# An antibody Fv against a YkuS family protein

The starting design is an antibody Fv set against a YkuS family protein from an unclassified Ammoniphilus.

Target sequence: MPTIAIEQSLREVEKYLRSNGMNVVGIGTNAASDADAFVISGMDQNVMGFAEAATGSPVINAEGKTPEQILRQINHAIPHH

Starting design: VH: QVQLVQSGAEVKKPGSSVKVSCKASGGSFSIYYISWVRQAPGQGLEWMGSIKPESGKTNYAQKFQGRVTITADESTSTAYMELSSLRSEDTAVYYCARIPKGRYDHWGQGTLVTVSS VL: DIQMTQSPSSVSASVGDRVTITCRASQGIFSFLNWYQQKPGKAPKLLIYAADKLESGVPSRFSGSGSGTDFTLTISSLQPEDFATYYCQQNYGSPTFGQGTKVEIK

Here is the predicted structure of the unmutated complex.
Amino acid sequence: MPTIAIEQSLREVEKYLRSNGMNVVGIGTNAASDADAFVISGMDQNVMGFAEAATGSPVINAEGKTPEQILRQINHAIPHH
Amino acid sequence: QVQLVQSGAEVKKPGSSVKVSCKASGGSFSIYYISWVRQAPGQGLEWMGSIKPESGKTNYAQKFQGRVTITADESTSTAYMELSSLRSEDTAVYYCARIPKGRYDHWGQGTLVTVSS
Amino acid sequence: DIQMTQSPSSVSASVGDRVTITCRASQGIFSFLNWYQQKPGKAPKLLIYAADKLESGVPSRFSGSGSGTDFTLTISSLQPEDFATYYCQQNYGSPTFGQGTKVEIK
């Protein structure tokens, strides 16, 4: 079950991801340090420190996307093995 | 099991360039970031940069920006690091490492690069 | 860049001793902190990730704790194979490593 670190403001995305079998945690939590992917609004400059190179995990910008589009991006970006 | 095998040791003159290879086997290559980390004799570890082979996306440490180029070849599962304008202080062991979820879980054996006149 | 400072630089210890190594970040990094072991002539080996999670295949005598800025690696009963240099590394921003702590035979 993938762990997704999500910006707290993205409540509808959070609900959708949980209903699709994902473990969702907040970005500003210790649990985010083990996340498989990060979902941000694109408006929070403080989360820039979660750049993919630093975390080694995909960072997905939710701006202008539906929860379904975000789920699709997560599934394409997370390693499957 | 994942293995990273690096090219052999090199001796270089100041002002030249070196290109070190890192071949992955036994696991996925293209979807994981590969980082390059160096260690001067008797010193600690220093991150140089990384690449995600699938996208070719690179990030470089500010200290090495302009001198380091990191590339990857998906067809051979090989990452490369090229460091130019070599100086004596670039003498170090250069490691590649895989970094799923921000942790360096698999490392190459290291490549000694000696820069001397 | 986030600076990581380890203490002590070295420790002399005997087999069976409890060894504690600390690592301090120059800013809060939550639990984005890993620990590595390195023996002479070898690549580093991951021991602990996410501050307190044990990597697969690593003996349970190794443990990590802490969050925010202060972190600790503990070896509960030092074994002959544990004489090595230990590094912390943060992955909250651009990766940086502590300067290392050498654990030596007393």
């Amino acid at each position: 079950m993938p762990t997704i670190a999500i910006e707290q403001s993205l409540r509808e995305v959070e609900k959708y991801l949980r209903s699709n079998g994902m473990n969702v945690v907040g970005i500003g939590t210790n649990a985010a340090s083990d996340a498989d992917a990060f979902v941000i609004s694109g408006m929070d400059q403080n989360v820039m420190g979660f750049a993919e190179a630093a975390t080694g995990s995909p960072v997905i910008n939710a701006e202008g996307k539906t929860p379904e589009q975000i789920l699709r991006q997560i599934n394409h970006a997370i390693p499957h093995h | 099991q994942v293995q990273l095998v690096q090219s052999g040791a090199e001796v270089k003159k100041p002002g030249s360039s070196v290109k070190v290879s890192c071949k992955a086997s036994g696991g996925s290559f293209s979807i994981y970031y590969i980082s390059w980390v160096r260690q001067a004799p008797g010193q600690g570890l220093e991150w140089m940069g990384s690449i995600k082979p699938e996208s070719g996306k690179t990030n470089y440490a500010q200290k090495f920006q302009g001198r380091v180029t990191i590339t990857a070849d998906e067809s051979t599962s090989t990452a490369y690091m090229e460091l130019s304008s070599l100086r004596s202080e670039d003498t170090a062991v250069y490691y590649c490492a895989r970094i799923p979820k921000g942790r360096y879980d698999h490392w190459g054996q290291g490549t000694l690069v000696t820069v001397s006149s | 860049d986030i600076q990581m400072t380890q203490s002590p630089s070295s420790v002399s210890a005997s087999v069976g001793d409890r060894v504690t190594i600390t690592c301090r970040a120059s800013q809060g990094i939550f639990s984005f902190l890993n620990w590595y072991q390195q023996k002479p002539g070898k690549a580093p080996k991951l021991l602990i990730y996410a501050a307190d999670k044990l990597e697969s295949g690593v003996p349970s005598r190794f443990s990590g704790s802490g969050s925010g800025t202060d972190f600790t690696l503990t070896i509960s009963s030092l074994q002959p194979e544990d004489f090595a240099t230990y590094y912390c590394q943060q992955n909250y921003g651009s990766p940086t490593f502590g300067q290392g702590t050498k654990v030596e035979i007393k």

Nothing here has been assayed: all structures and effects on binding are a model's predictions. Binder residues are marked VH or VL and numbered sequentially along each chain.

VH Lys101 forms salt bridges with target Asp34 and Asp36, while VH Arg103 and VL Lys53 also pair with that Asp34. VL Phe30, Ser31 and Phe32 lie along the target's Gly28 to Ser33 stretch. VH Tyr33 meets target Glu52 and Ala53, and VH Ile31 and Tyr32 rest against target Pro79.

## CDR-L3 and CDR-H1

Q: In CDR-L3, VL Asn91 grazes target Ala54 and Thr55, and VL Ser94 has no lasting contact. What follows from changing VL asparagine 91 to tyrosine and serine 94 to threonine?

A: The mutant is expected to be a far stronger binder and becomes the best design so far. VL Tyr91 packs against target Ser33, Ala54 and Thr55 and hydrogen-bonds to the Ser33 backbone, while VL Thr94 brushes target Phe50. The ring plausibly fills a gap, though the edits are not tested separately.

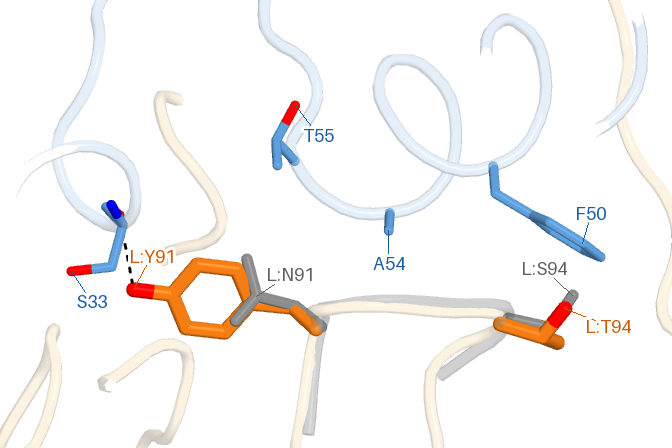
VL asparagine 91 to tyrosine and serine 94 to threonine, with old side chains gray, new ones orange, and target Ser33, Phe50, Ala54 and Thr55 blue. Each close-up shows one of several predicted models, with close polar atoms joined by dashes; the text follows the consensus of the predictions, so the two can differ.

Q: VH Tyr33, in CDR-H1, hydrogen-bonds to target Glu52 and touches Gly56; VL Tyr91 spans target Ser33, Ala54 and Thr55. How does VH tyrosine 33 to tryptophan fare with VL tyrosine 91 to histidine?

A: It greatly underperforms the best design so far in silico. VH Trp33 keeps the hydrogen bond, but VL His91 only skims the target, and VH Lys57 loses a salt bridge to target Glu52. Histidine may be too short to replace tyrosine.

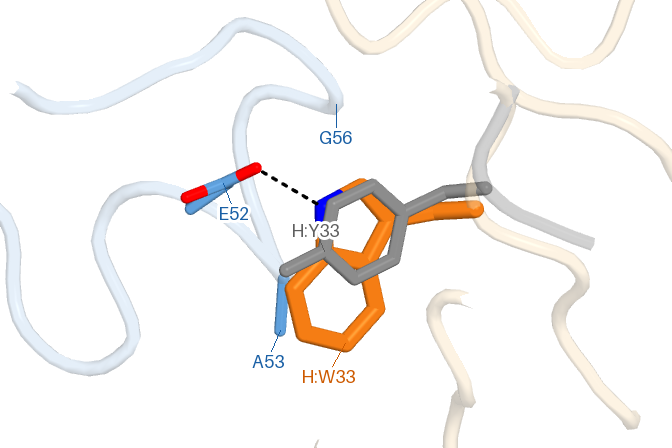
VH tyrosine 33 to tryptophan, with target Glu52, Ala53 and Gly56.

Q: VL Tyr91 reaches the backbone of target Ser33. What about VL tyrosine 91 to tryptophan alone?

A: This is predicted to weaken binding sharply. No reliable pose emerges, so one can only infer that the larger ring, lacking a hydroxyl, fits poorly.

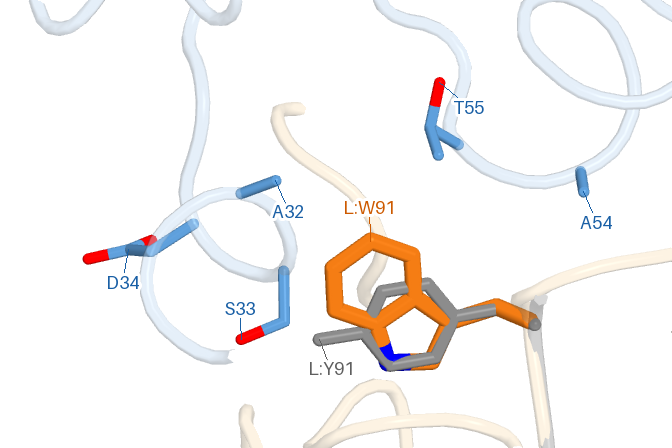
VL tyrosine 91 to tryptophan, overlaid on the earlier pose beside target Ser33, Ala54 and Thr55.

Q: VH Tyr33 and VL Tyr91 hydrogen-bond to target Glu52 and Ser33, respectively. What comes of VH tyrosine 33 to phenylalanine with VL tyrosine 91 to asparagine?

A: The mutant is expected to be a weaker binder. VH Phe33 packs without the hydrogen bond, and VL Asn91 hardly reaches target Ala54 and Thr55. Either loss could contribute, and both tyrosines stay.

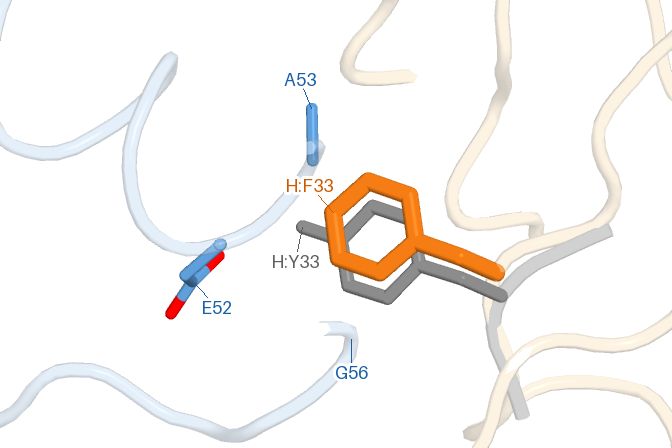
VH tyrosine 33 to phenylalanine, with target Glu52, Ala53 and Gly56.

## Around target Ser33, Asp34 and Asp36

Q: VH Lys101, in CDR-H3, pairs with target Asp34 and Asp36; VL Phe32, in CDR-L1, lies against target Ala32, Ser33, Phe38 and Thr55. What happens with VH lysine 101 to asparagine and VL phenylalanine 32 to isoleucine?

A: The pair is predicted to be very harmful. The mutant cannot be placed with confidence; the missing charge, the missing ring or both may be responsible.

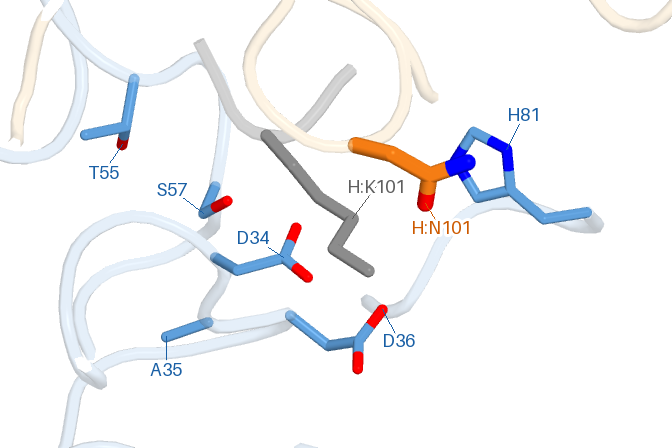
VH lysine 101 to asparagine, overlaid on the earlier pose beside target Asp34, Asp36 and Thr55.

Q: VH Ile99, in CDR-H3, skims target Ala53 through Gly56, and VL Phe32 contacts the patch around target Phe38. How do VH isoleucine 99 to valine and VL phenylalanine 32 to tryptophan fare?

A: Together they underperform badly in silico, leaving the pose uncertain. Valine may reach too little of the target, or tryptophan may crowd it.

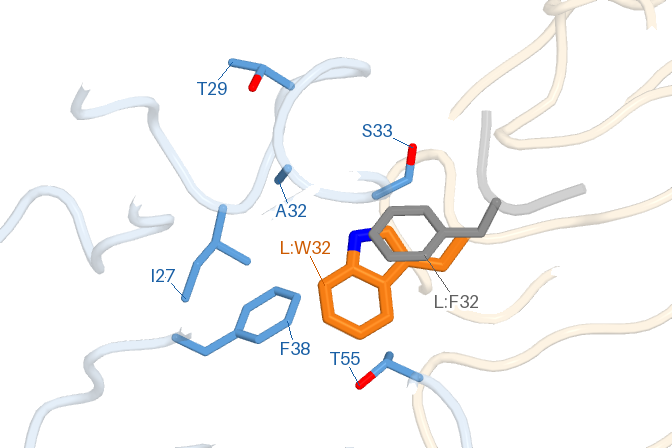
VL phenylalanine 32 to tryptophan, with target Ala32, Ser33, Phe38 and Thr55.

Q: VL Ala50, in CDR-L2, just brushes target Ser33. What does VL alanine 50 to glutamate do?

A: It is predicted to weaken binding greatly. There is no dependable structure, but a longer, negative side chain could be cramped here or repelled by target Asp34.

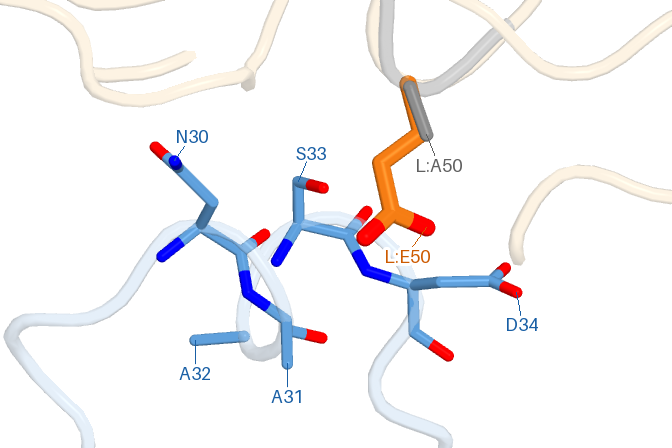
VL alanine 50 to glutamate, overlaid on the earlier pose beside target Asn30, Ser33 and Asp34.

Q: VH Tyr32, in CDR-H1, rests on target Pro79, and VL Phe32 on the target's Phe38 patch. What about VH tyrosine 32 to phenylalanine with VL phenylalanine 32 to tryptophan?

A: A much weaker binder is expected, with no trustworthy pose. Both mutants carrying VL Trp32 fare poorly, which casts suspicion on its bulk without isolating it.

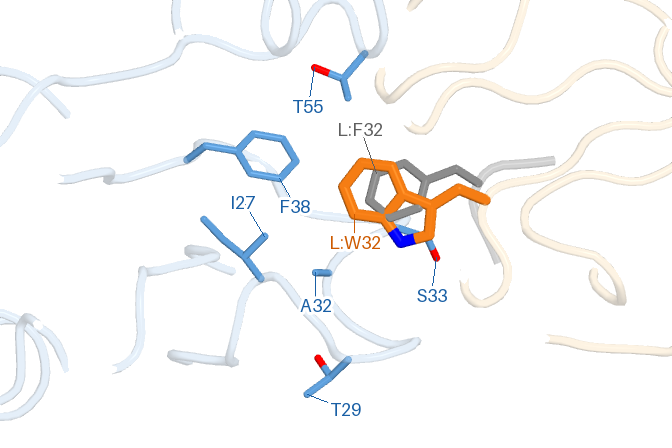
VL phenylalanine 32 to tryptophan, with target Thr29, Ala32, Ser33 and Phe38.

Q: VH Lys101 bridges the target aspartates, while VL Phe30 covers target Gly28, Thr29 and Asn30. What results from VH lysine 101 to methionine and VL phenylalanine 30 to valine?

A: The edits are predicted to be strongly harmful, and the contacts are unresolved. Methionine offers much of lysine's length without its charge, a plausible cause, though the smaller valine may also cost packing.

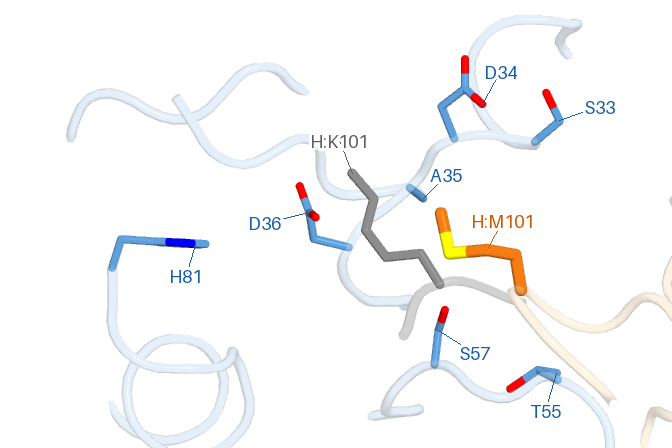
VH lysine 101 to methionine, with target Asp34, Ala35 and Asp36.

Q: Besides its salt bridges, VH Lys101 packs along target Asp34 to Asp36 and shares a backbone hydrogen bond with target Thr55. What does VH lysine 101 to glutamine do alone?

A: The mutant underperforms by a wide margin in silico. VH Gln101 keeps the backbone bond and hydrogen-bonds to target Asp36, but the salt bridges and packing disappear. A neutral polar group apparently cannot replace the positive charge, consistent with the asparagine and methionine mutants.

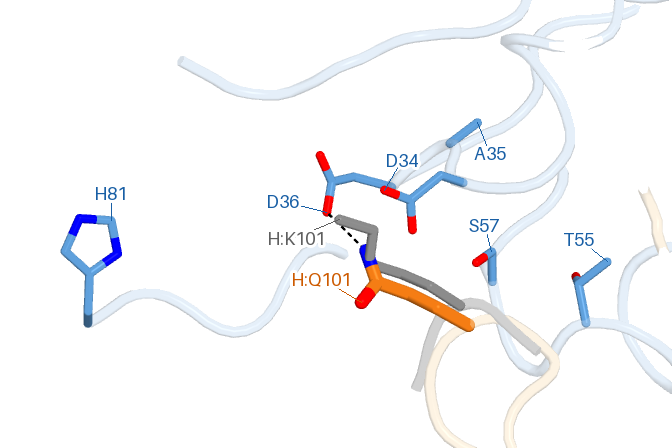
VH lysine 101 to glutamine, with target Asp34, Asp36 and Thr55.

## Along target Ala53 to Gly56

Q: VH Ser50, in CDR-H2, grazes target Ala53, and VL Pro95, in CDR-L3, sits against target Ala54. How do VH serine 50 to arginine and VL proline 95 to tyrosine fare?

A: They are predicted to weaken binding greatly. VH Arg50 hydrogen-bonds to the backbone of target Ala53, but VL Tyr95 makes only glancing contact. Despite some new packing elsewhere, VH Tyr33 loses target Glu52 and VH Asn59 loses target Ala53, suggesting that the added bulk disturbs neighbours.

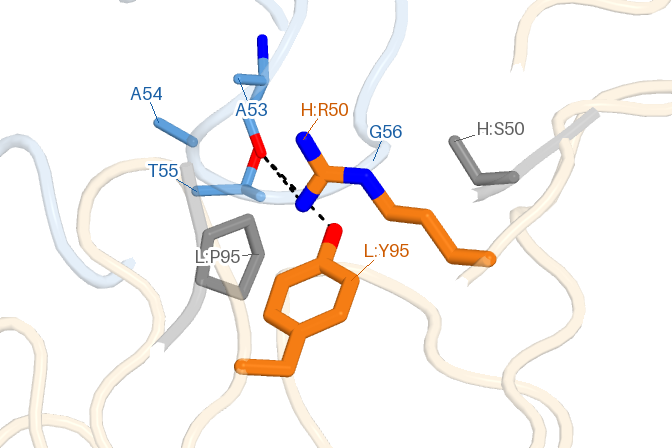
VL proline 95 to tyrosine and VH serine 50 to arginine, with target Ala53 through Gly56.

Q: VL Phe32 meets target Ala32, Ser33, Phe38 and Thr55, while VL Gly93 scarcely reaches target Ala54. What follows from VL phenylalanine 32 to leucine and glycine 93 to tyrosine?

A: This mutant is expected to be a far weaker binder, and its placement is uncertain. Leucine may not reproduce the ring's packing, or CDR-L3 may need glycine's small size and flexibility.

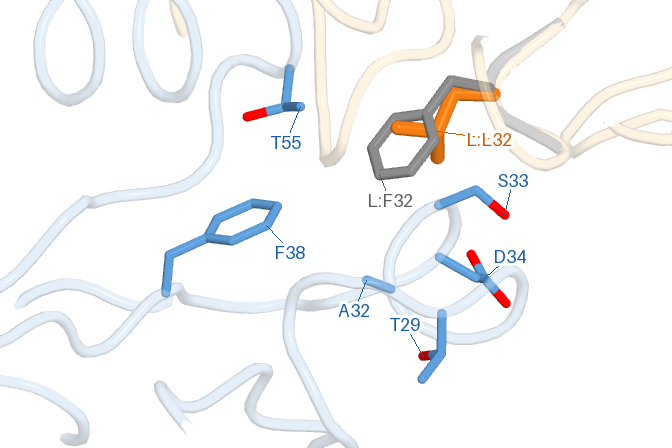
VL phenylalanine 32 to leucine, overlaid on the earlier pose beside target Ala32, Ser33, Phe38 and Thr55.

Q: VH Ile99 lies loosely along target Ala53 through Gly56. What does VH isoleucine 99 to leucine do?

A: It outperforms the best design so far in silico and is carried forward. VH Leu99 packs against target Thr55 and Gly56, although VH Lys101 loses its packing with target Ala35. Moving the branch farther from the backbone probably lets the same hydrophobic volume fit more closely.

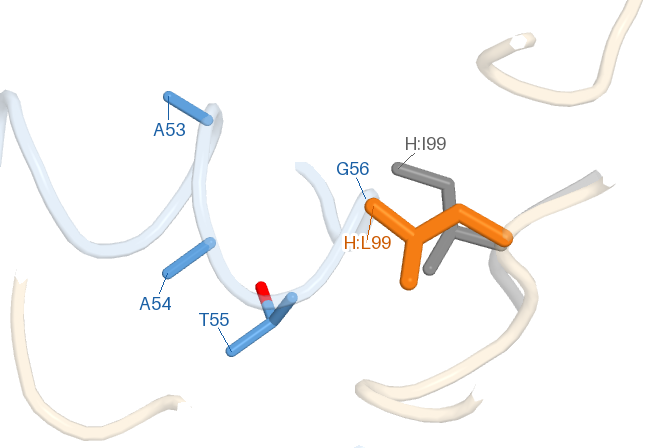
VH isoleucine 99 to leucine, with target Ala53 through Gly56.

## Near target Asn30, Phe50 and His81

Q: VH Pro100, in CDR-H3, brushes target Thr55, and VL Ser31 hydrogen-bonds to target Asn30 and Ser33. What comes of VH proline 100 to tyrosine with VL serine 31 to alanine?

A: The pair is predicted to be helpful, and both edits join the best design so far. VH Tyr100 packs against target His81, while VL Ala31 keeps the backbone hydrogen bonds and gives up serine's side-chain bond. VH Trp47 and VL Thr94 gain packing with target Phe50, whereas VL Pro95 leaves target Ala54 and VH Lys57 and VL Lys53 lose salt bridges. Broader packing may outweigh those losses, but neither edit can be credited alone.

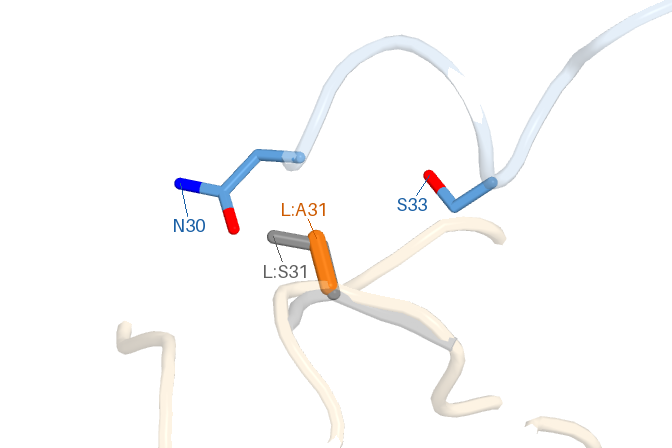
VL serine 31 to alanine, with target Asn30 and Ser33.

Q: VL Thr94 now rests against target Phe50. What about VL threonine 94 to leucine?

A: The edit is predicted to be harmless but brings no gain, so threonine stays. VL Leu94 still meets target Phe50, while VH Trp47 and VL Pro95 lose it, perhaps an even trade.

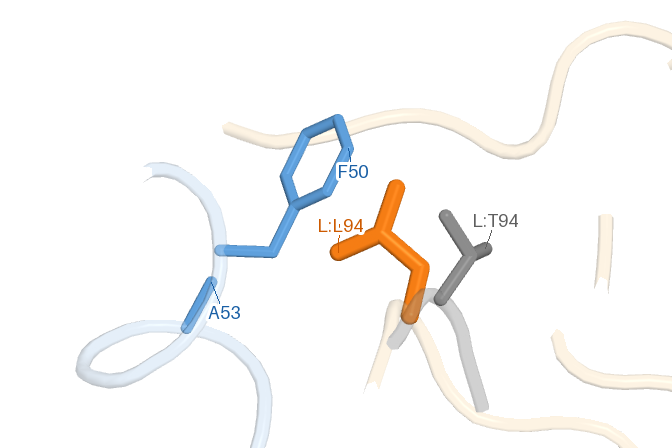
VL threonine 94 to leucine, with target Phe50 and Ala53.

Q: VL Phe30 covers target Gly28, Thr29 and Asn30. How does VL phenylalanine 30 to leucine fare?

A: It performs about equally in silico and is not kept. VL Leu30 retains target Gly28 and Thr29, suggesting that a sizeable nonpolar side chain suffices.

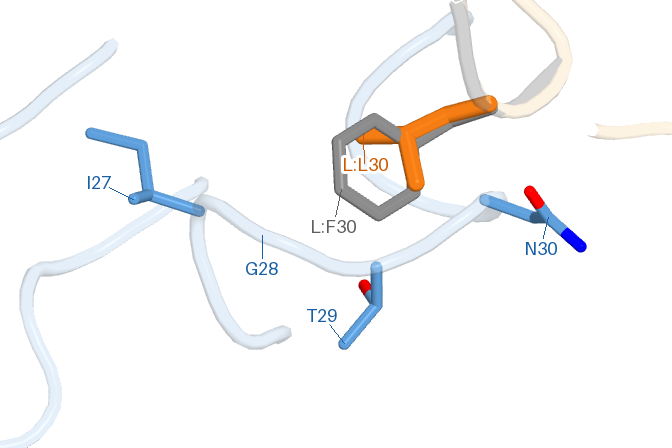
VL phenylalanine 30 to leucine, with target Gly28, Thr29 and Asn30.

Q: VH Tyr32 touches target Pro79 and now hydrogen-bonds to His81, while VH Tyr33 bonds to target Glu52. What happens with VH tyrosine 32 to phenylalanine and tyrosine 33 to threonine?

A: Predicted binding is about unchanged, and neither edit is kept. VH Phe32 stays on target Pro79, VH Thr33 merely grazes target Gly56, and packing around target Phe50 is lost. The contacts do not explain why this costs so little.

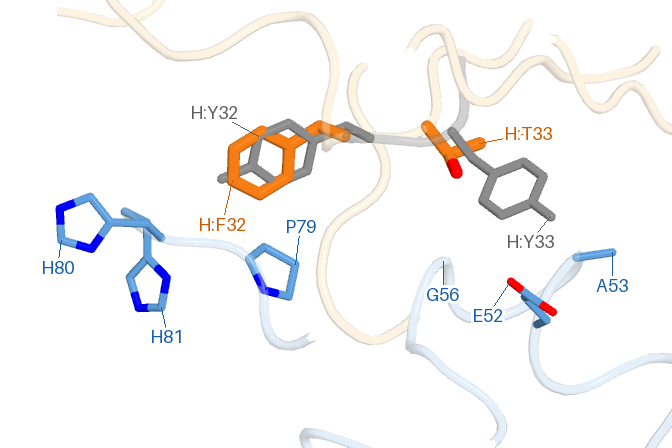
VH tyrosine 32 to phenylalanine and tyrosine 33 to threonine, with target Glu52, Gly56, Pro79 and His81.

## The whole interface

The best design overall carries VH Leu99 and Tyr100 with VL Ala31, Tyr91 and Thr94. It is expected to be a far stronger binder than the start, and its interface is modelled with confidence.

Final design: VH: QVQLVQSGAEVKKPGSSVKVSCKASGGSFSIYYISWVRQAPGQGLEWMGSIKPESGKTNYAQKFQGRVTITADESTSTAYMELSSLRSEDTAVYYCARLYKGRYDHWGQGTLVTVSS VL: DIQMTQSPSSVSASVGDRVTITCRASQGIFAFLNWYQQKPGKAPKLLIYAADKLESGVPSRFSGSGSGTDFTLTISSLQPEDFATYYCQQYYGTPTFGQGTKVEIK

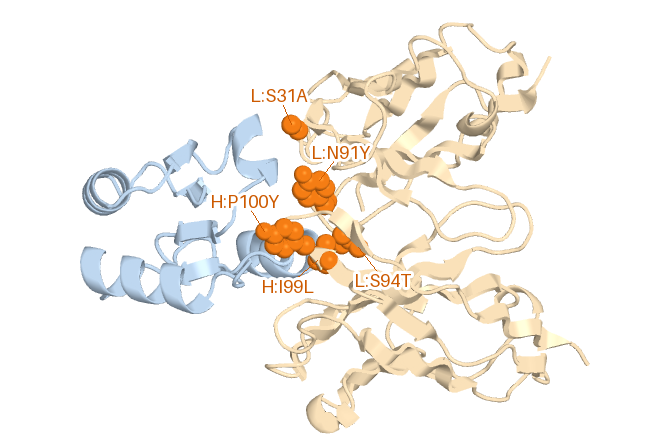
The final complex, with the target pale blue, the binder pale orange and side chains that differ from the start as orange spheres.

The predictions favor an interface built on a positive lysine at VH 101, facing target Asp34 and Asp36, and a tyrosine at VL 91, bonding to the target's Ser33 backbone while covering its Ala54 and Thr55. They prefer leucine at VH 99 against target Thr55 and Gly56. Phenylalanine at VL 32, and VH Tyr100 together with VL Ala31, also look favorable, though that evidence comes from paired edits.

There is more freedom at VL 30 and 94, which accept leucine, and at VH 32 and 33, whose hydrogen bonds appear dispensable in the final design. The predictions argue against neutralizing VH 101, putting glutamate at VL 50 or replacing the tyrosine at VL 91. Less certainly, they also disfavor swapping out VL Phe32 and adding bulk at VH 50, VL 93 or VL 95.